The target is a lipoyl domain-containing protein from Comamonadaceae.

Target sequence: MRRELLVPKLGLTMAEGTLVEWMVKPGDAFRADQSIFVIESEKAATEIPAEADGTLLEITAELGATLAVGTVIGFWDDGAAGAGATAGAPSPPTSAQPPAPA

Starting nanobody, numbered sequentially: QVQLVESGGGLVQAGGTLKLSCAASGSISSILGMAWYRQAPGKQRELVASITRYDGTLYADSVKGRFTISKDNAENTLYLRMNSLKPEDTAVYYCKALARVRGRLARYWGQGTQVTVSS

This is the structural model for those sequences.
Amino acid sequence: MRRELLVPKLGLTMAEGTLVEWMVKPGDAFRADQSIFVIESEKAATEIPAEADGTLLEITAELGATLAVGTVIGFWDDGAAGAGATAGAPSPPTSAQPPAPA
Amino acid sequence: QVQLVESGGGLVQAGGTLKLSCAASGSISSILGMAWYRQAPGKQRELVASITRYDGTLYADSVKGRFTISKDNAENTLYLRMNSLKPEDTAVYYCKALARVRGRLARYWGQGTQVTVSS
């Protein structure tokens, strides 16, 4: 299932953060707890872990943007049952299949 | 400090192709990401495309499928290949770098290169 990726609230008083790094790019798979981006706030730069296994689909915020908590910065596919099952069905381009042994 | 010099602009007919270059020099190891912006007469400067140092790309909707941002780390050069150009793409194109200098974020801009797309 496609999910939004948001600027998280990292502290009680945090209203915004600055996106300073992406550690993955569109098309990359990642595991739960893998760091996927870095938010810098008044207190520190914090690596933000993935909440589940997934794939980054799109980046929608530029590095250096200062963004309110809750701002959408990208989209990812969490591979949840419906989305994962559908995505698993092959839509094979002919060129992607290995040739039969000669 | 980071210095950025754009090149490759010019006059081109609609439907044509241009490739812009932006050479980076100075404290280039501090660059976190780079981008192309453009400013048409009477309009605000707008993001065209950006790229992270791990090759994460972002494109404005108006250029998706037509423009490609890329970089050559060995040459410290950012590129924008622009296909299927339209008169609406006419603007000054600026290179931008985001860098971390002495623990602080700094933004650097080039002087710009003119792109003119004739009907």

All structures and outcomes here are computed predictions, and no binding has been measured.

## Mutant 1: Gly55

The edit is aspartate 55 to glycine in the binder's CDR2, where Asp55 only grazes target Lys25. The calculation strongly disfavors it. No reliable binding pose emerges. So faint a contact does not explain the loss, though glycine may make the loop too flexible.

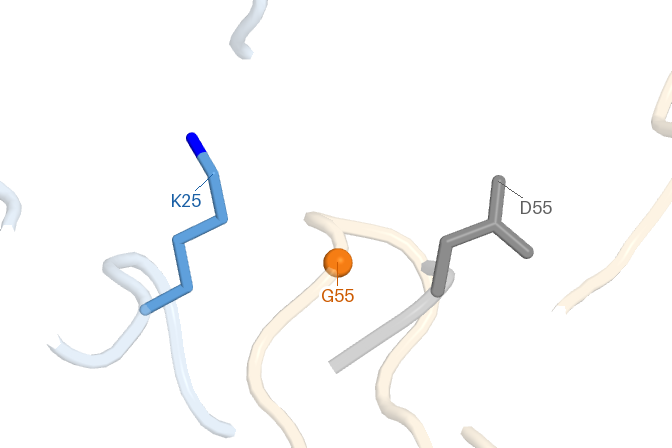
Aspartate 55 to glycine near target Lys25, with the old side chain gray, the new residue orange and the target blue. Only one of the repeated predictions is pictured each time, with dashes for its possible hydrogen bonds; some don't hold up in repeat predictions, and the text doesn't count them.

## Mutant 2: Phe58

Leucine 58 to phenylalanine enlarges a CDR2 residue that rests on target Ile59, Thr60, Ala61 and Glu62. Predicted affinity is far lower. The binder cannot be placed with confidence, perhaps because a rigid ring fits this stretch poorly.

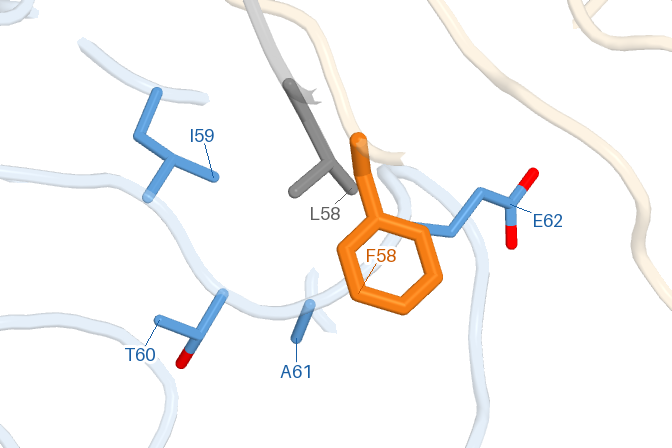
Leucine 58 to phenylalanine, with target Ile59 through Glu62.

## Mutant 3: His96

In CDR3, lysine 96 to histidine replaces a salt-bridge partner of target Glu62. This is predicted to destabilize the complex severely. The pose becomes uncertain, probably because histidine, shorter and mostly neutral, cannot sustain the charge pair.

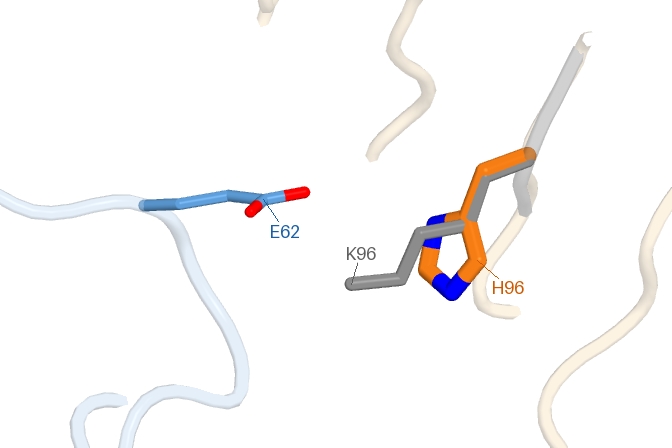
Lysine 96 to histidine near target Glu62, with the mutant laid onto the earlier pose.

## Mutant 4: Arg32

Leucine 32 to arginine alters a CDR1 residue in marginal contact with target Val20, Glu21 and Leu63. Predicted affinity falls far below that of the starting design, still the current lead. Arg32 forms a salt bridge with target Glu21, and binder Tyr54 gains contact with target Trp22. These gains do not explain the result; a long, charged side chain may be costly to accommodate here.

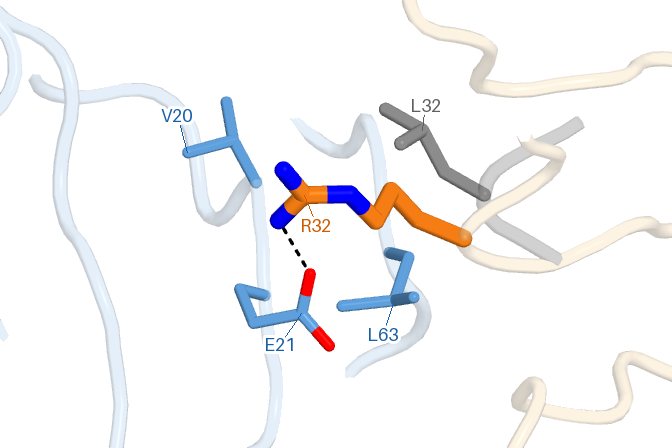
Leucine 32 to arginine, with target Val20, Glu21 and Leu63.

## Mutant 5: Arg54

Tyrosine 54 to arginine replaces a CDR2 ring that lies against target Glu21. The edit is predicted to stabilize the complex, and this mutant becomes the current lead. Arg54 touches target Met23 and hydrogen-bonds to its backbone. Arginine's flexibility may suit this site better than a bulky ring does.

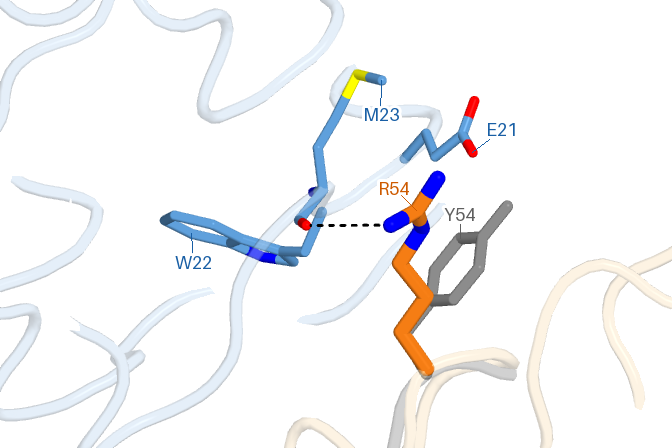
Tyrosine 54 to arginine, with target Glu21, Trp22 and Met23.

## Mutant 6: Glu100

Arginine 100 to glutamate reverses a CDR3 charge that pairs with target Glu40. The mutant is heavily disfavored by the calculation. It has no dependable pose, plausibly because attraction has turned into repulsion between two acids.

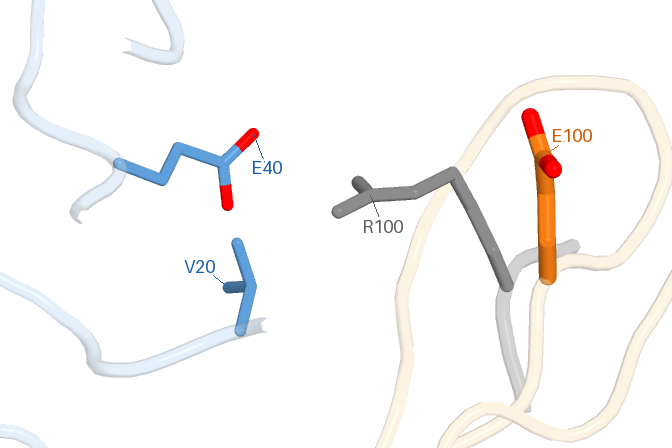
Arginine 100 to glutamate, with target Val20 and Glu40.

## Mutant 7: Ala56

Glycine 56 to alanine adds a methyl group where CDR2 only skims target Lys25, Pro26 and Ile59. Predicted affinity is higher, so Ala56 joins Arg54 in the current lead. Alanine nestles against target Trp22 and Lys25, probably filling a small gap and perhaps stiffening the loop. The gain comes even though binder Thr52 loses contact with Trp22 and Arg54 loses its backbone hydrogen bond.

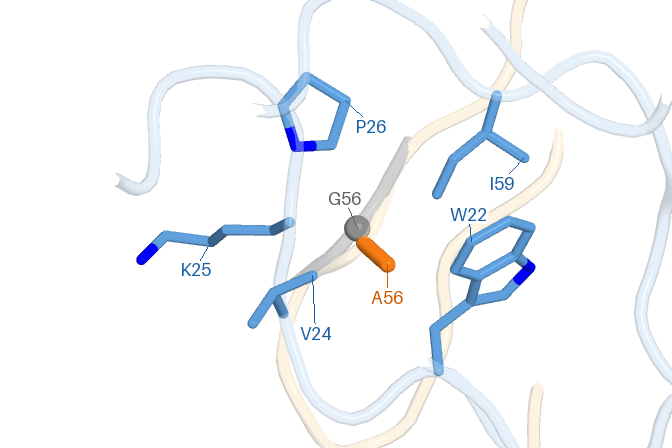
Glycine 56 to alanine, with target Trp22, Lys25, Pro26 and Ile59.

## Mutant 8: Phe58

Leucine 58 to phenylalanine returns on the updated lead, where leucine touches target Ile59, Thr60 and Ala61. It is predicted to destabilize the complex greatly. The ring keeps those partners, binder Leu105 gains contact with target Val20, and binder Asp61 no longer sits near the like-charged target Glu58. None of this accounts for the loss, which may reflect a poorer fit in shape.

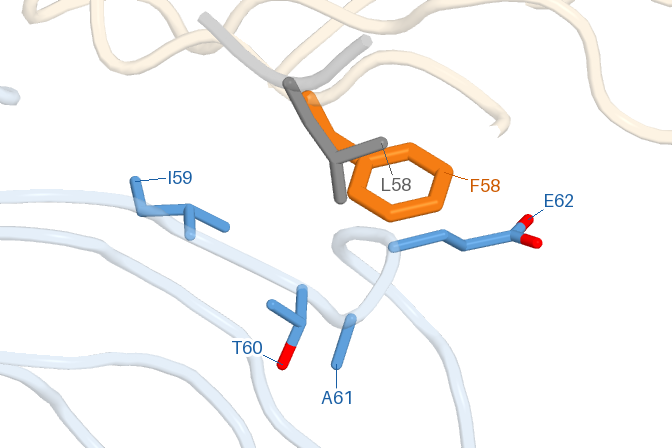
Leucine 58 to phenylalanine beside target Ile59, Thr60, Ala61 and Glu62.

## Mutant 9: Ser56

Alanine 56 to serine adds a hydroxyl to the side chain lying against target Trp22 and Lys25. The calculation disfavors this mutant. Serine keeps both contacts and hydrogen-bonds to the backbone of target Val24, while binder Arg54 meets target Glu21. The new bond may not repay the cost of stripping water from the hydroxyl.

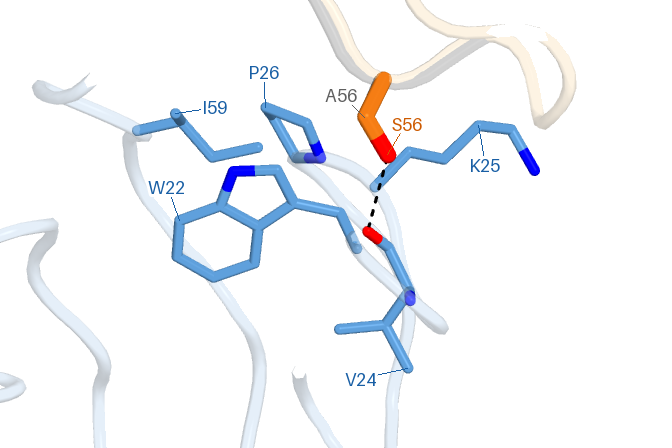
Alanine 56 to serine, with target Trp22, Val24 and Lys25.

## Mutant 10: Tyr57

Threonine 57 to tyrosine enlarges a CDR2 residue that scarcely reaches target Pro26 and Ile59. The edit is favored by the calculation and enters the current lead alongside Arg54 and Ala56. Tyr57 lies against Pro26. Aromatic rings often pair well with proline, which likely explains the gain.

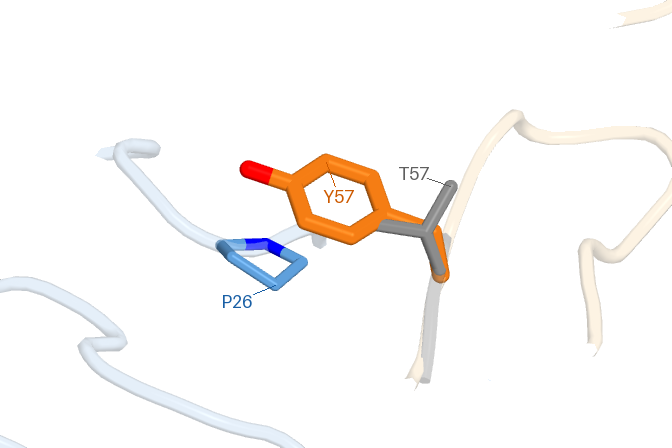
Threonine 57 to tyrosine beside target Pro26.

## Mutant 11: Phe57

Tyrosine 57 to phenylalanine removes the hydroxyl from the ring touching target Pro26. Predicted affinity is essentially unchanged, and Tyr57 stays. Phe57 keeps the proline contact, and binder Arg53 gains a salt bridge with target Glu21. The ring therefore seems to matter more than its hydroxyl.

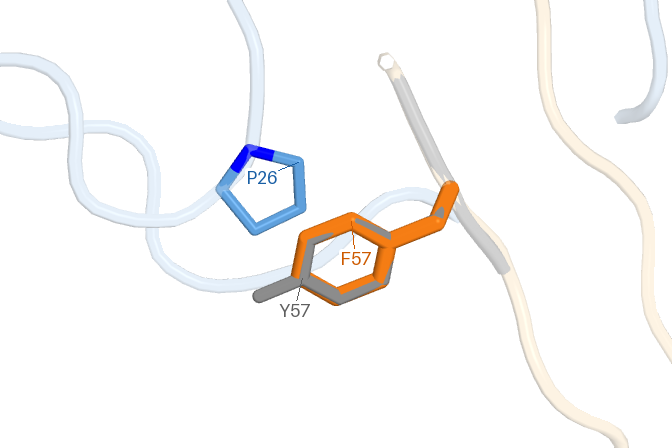
Tyrosine 57 to phenylalanine beside target Pro26.

## Mutant 12: Val54

Arginine 54 to valine shortens a side chain that now touches target Glu21 and Met23 and forms a salt bridge with the former. The calculation finds little difference, so the current lead keeps Arg54. Valine merely brushes target Trp22 and Lys25. Arginine's contacts thus appear dispensable, and its earlier benefit may have come largely from removing tyrosine.

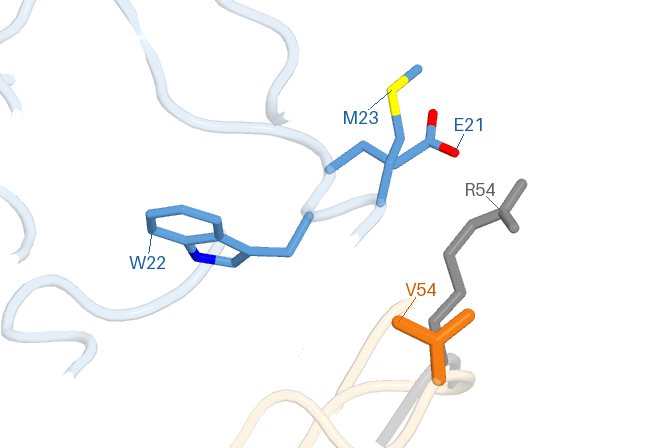
Arginine 54 to valine, with target Glu21, Trp22 and Met23.

## Mutant 13: Gln56

Alanine 56 to glutamine puts a longer, polar side chain where the methyl meets target Trp22 and Lys25. Predicted affinity is much lower. Gln56 keeps both contacts, reaches target Ile59 and hydrogen-bonds to the target backbone at Trp22 and Val24, while binder Arg54 leaves target Met23. Crowding and the burial of polar atoms may outweigh the added bonds.

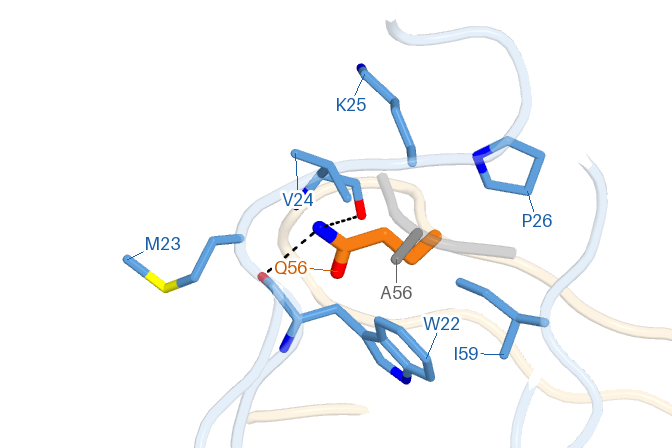
Alanine 56 to glutamine, with target Trp22 through Pro26 and Ile59.

## Mutant 14: Lys107

In CDR3, arginine 107 to lysine replaces a hydrogen-bond donor to the backbone of target Gly64. The predicted stability of the complex is about the same, and Arg107 is retained. Lysine makes no persistent target contact, suggesting that this bond contributes little.

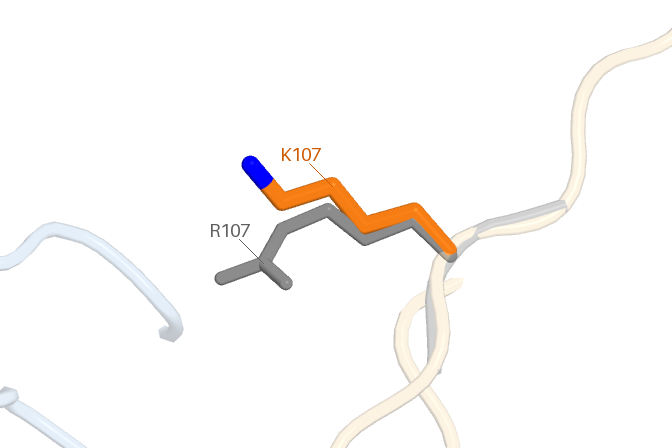
Arginine 107 to lysine, with the old binder laid onto the new pose and no target residue close enough to draw.

## Mutant 15: Leu57

Tyrosine 57 to leucine exchanges the ring on target Pro26 for a branched aliphatic group. This is predicted to destabilize the complex. Leu57 hardly reaches target Pro26 and Ile59, although binder Arg53 gains a salt bridge with target Glu21. A hydrophobic side chain alone seems insufficient without a ring's reach and flat face.

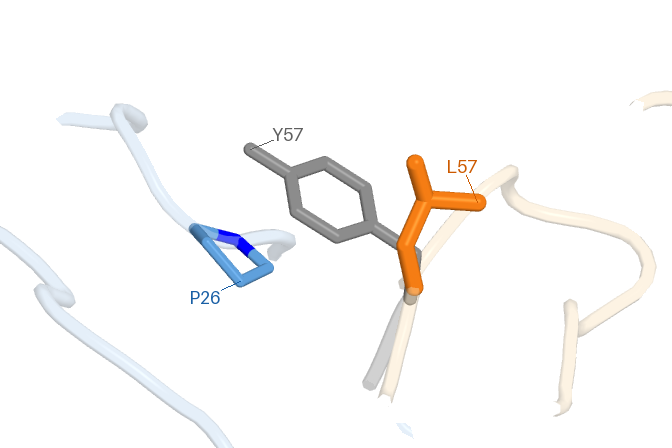
Tyrosine 57 to leucine beside target Pro26.

## Mutant 16: Phe58

Leucine 58 to phenylalanine is now made next to Tyr57, with leucine still resting on target Ile59, Thr60 and Ala61. Predicted affinity is lower than for the current lead. Phe58 holds Ile59 and Thr60 but loses Ala61, while binder Arg53 pairs with target Glu21. Losses in three backgrounds suggest that leucine's shape suits this surface better.

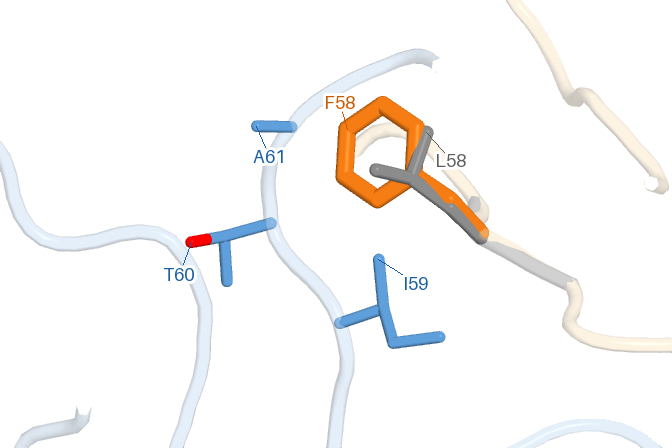
Leucine 58 to phenylalanine near target Ile59, Thr60 and Ala61, with the old binder laid onto the new pose.

## What the predictions favor

The best design overall is mutant 10, which combines tyrosine 54 to arginine, glycine 56 to alanine and threonine 57 to tyrosine. Its interface is modelled with confidence, and its predicted affinity is far higher than that of the starting design.

Final sequence: QVQLVESGGGLVQAGGTLKLSCAASGSISSILGMAWYRQAPGKQRELVASITRRDAYLYADSVKGRFTISKDNAENTLYLRMNSLKPEDTAVYYCKALARVRGRLARYWGQGTQVTVSS

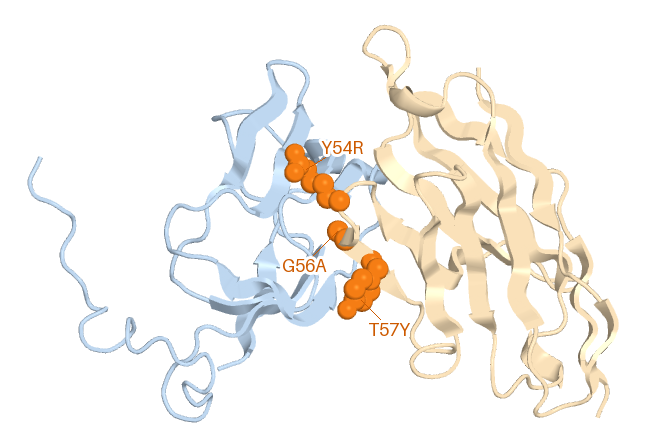
The final complex, with the target pale blue, the binder pale orange and the side chains that differ from the start as orange spheres.

The predictions favor positive charges in CDR3, with binder Lys96 facing target Glu62 and binder Arg100 facing target Glu40. Histidine at 96 and glutamate at 100 are strongly disfavored. Binder Tyr37, Leu47, Thr52 and Leu98 also line the target's Glu62 to Gly64 stretch, and binder Lys64 pairs with target Glu58, but their importance is untested.

In CDR2, the preferred pattern is a small nonpolar residue at 56 against target Trp22 and Lys25, an aromatic ring at 57 on target Pro26, and leucine at 58 along target Ile59 to Ala61. There is more freedom at binder position 54, which accepts arginine or valine, and at 107 in CDR3, which accepts arginine or lysine.

The calculation argues against arginine at binder position 32, glycine at 55, serine or glutamine at 56, leucine at 57 and phenylalanine at 58. Several of these add hydrogen bonds or salt bridges and still lower predicted affinity, so on this surface a side chain's fit appears to matter more than extra polar contacts.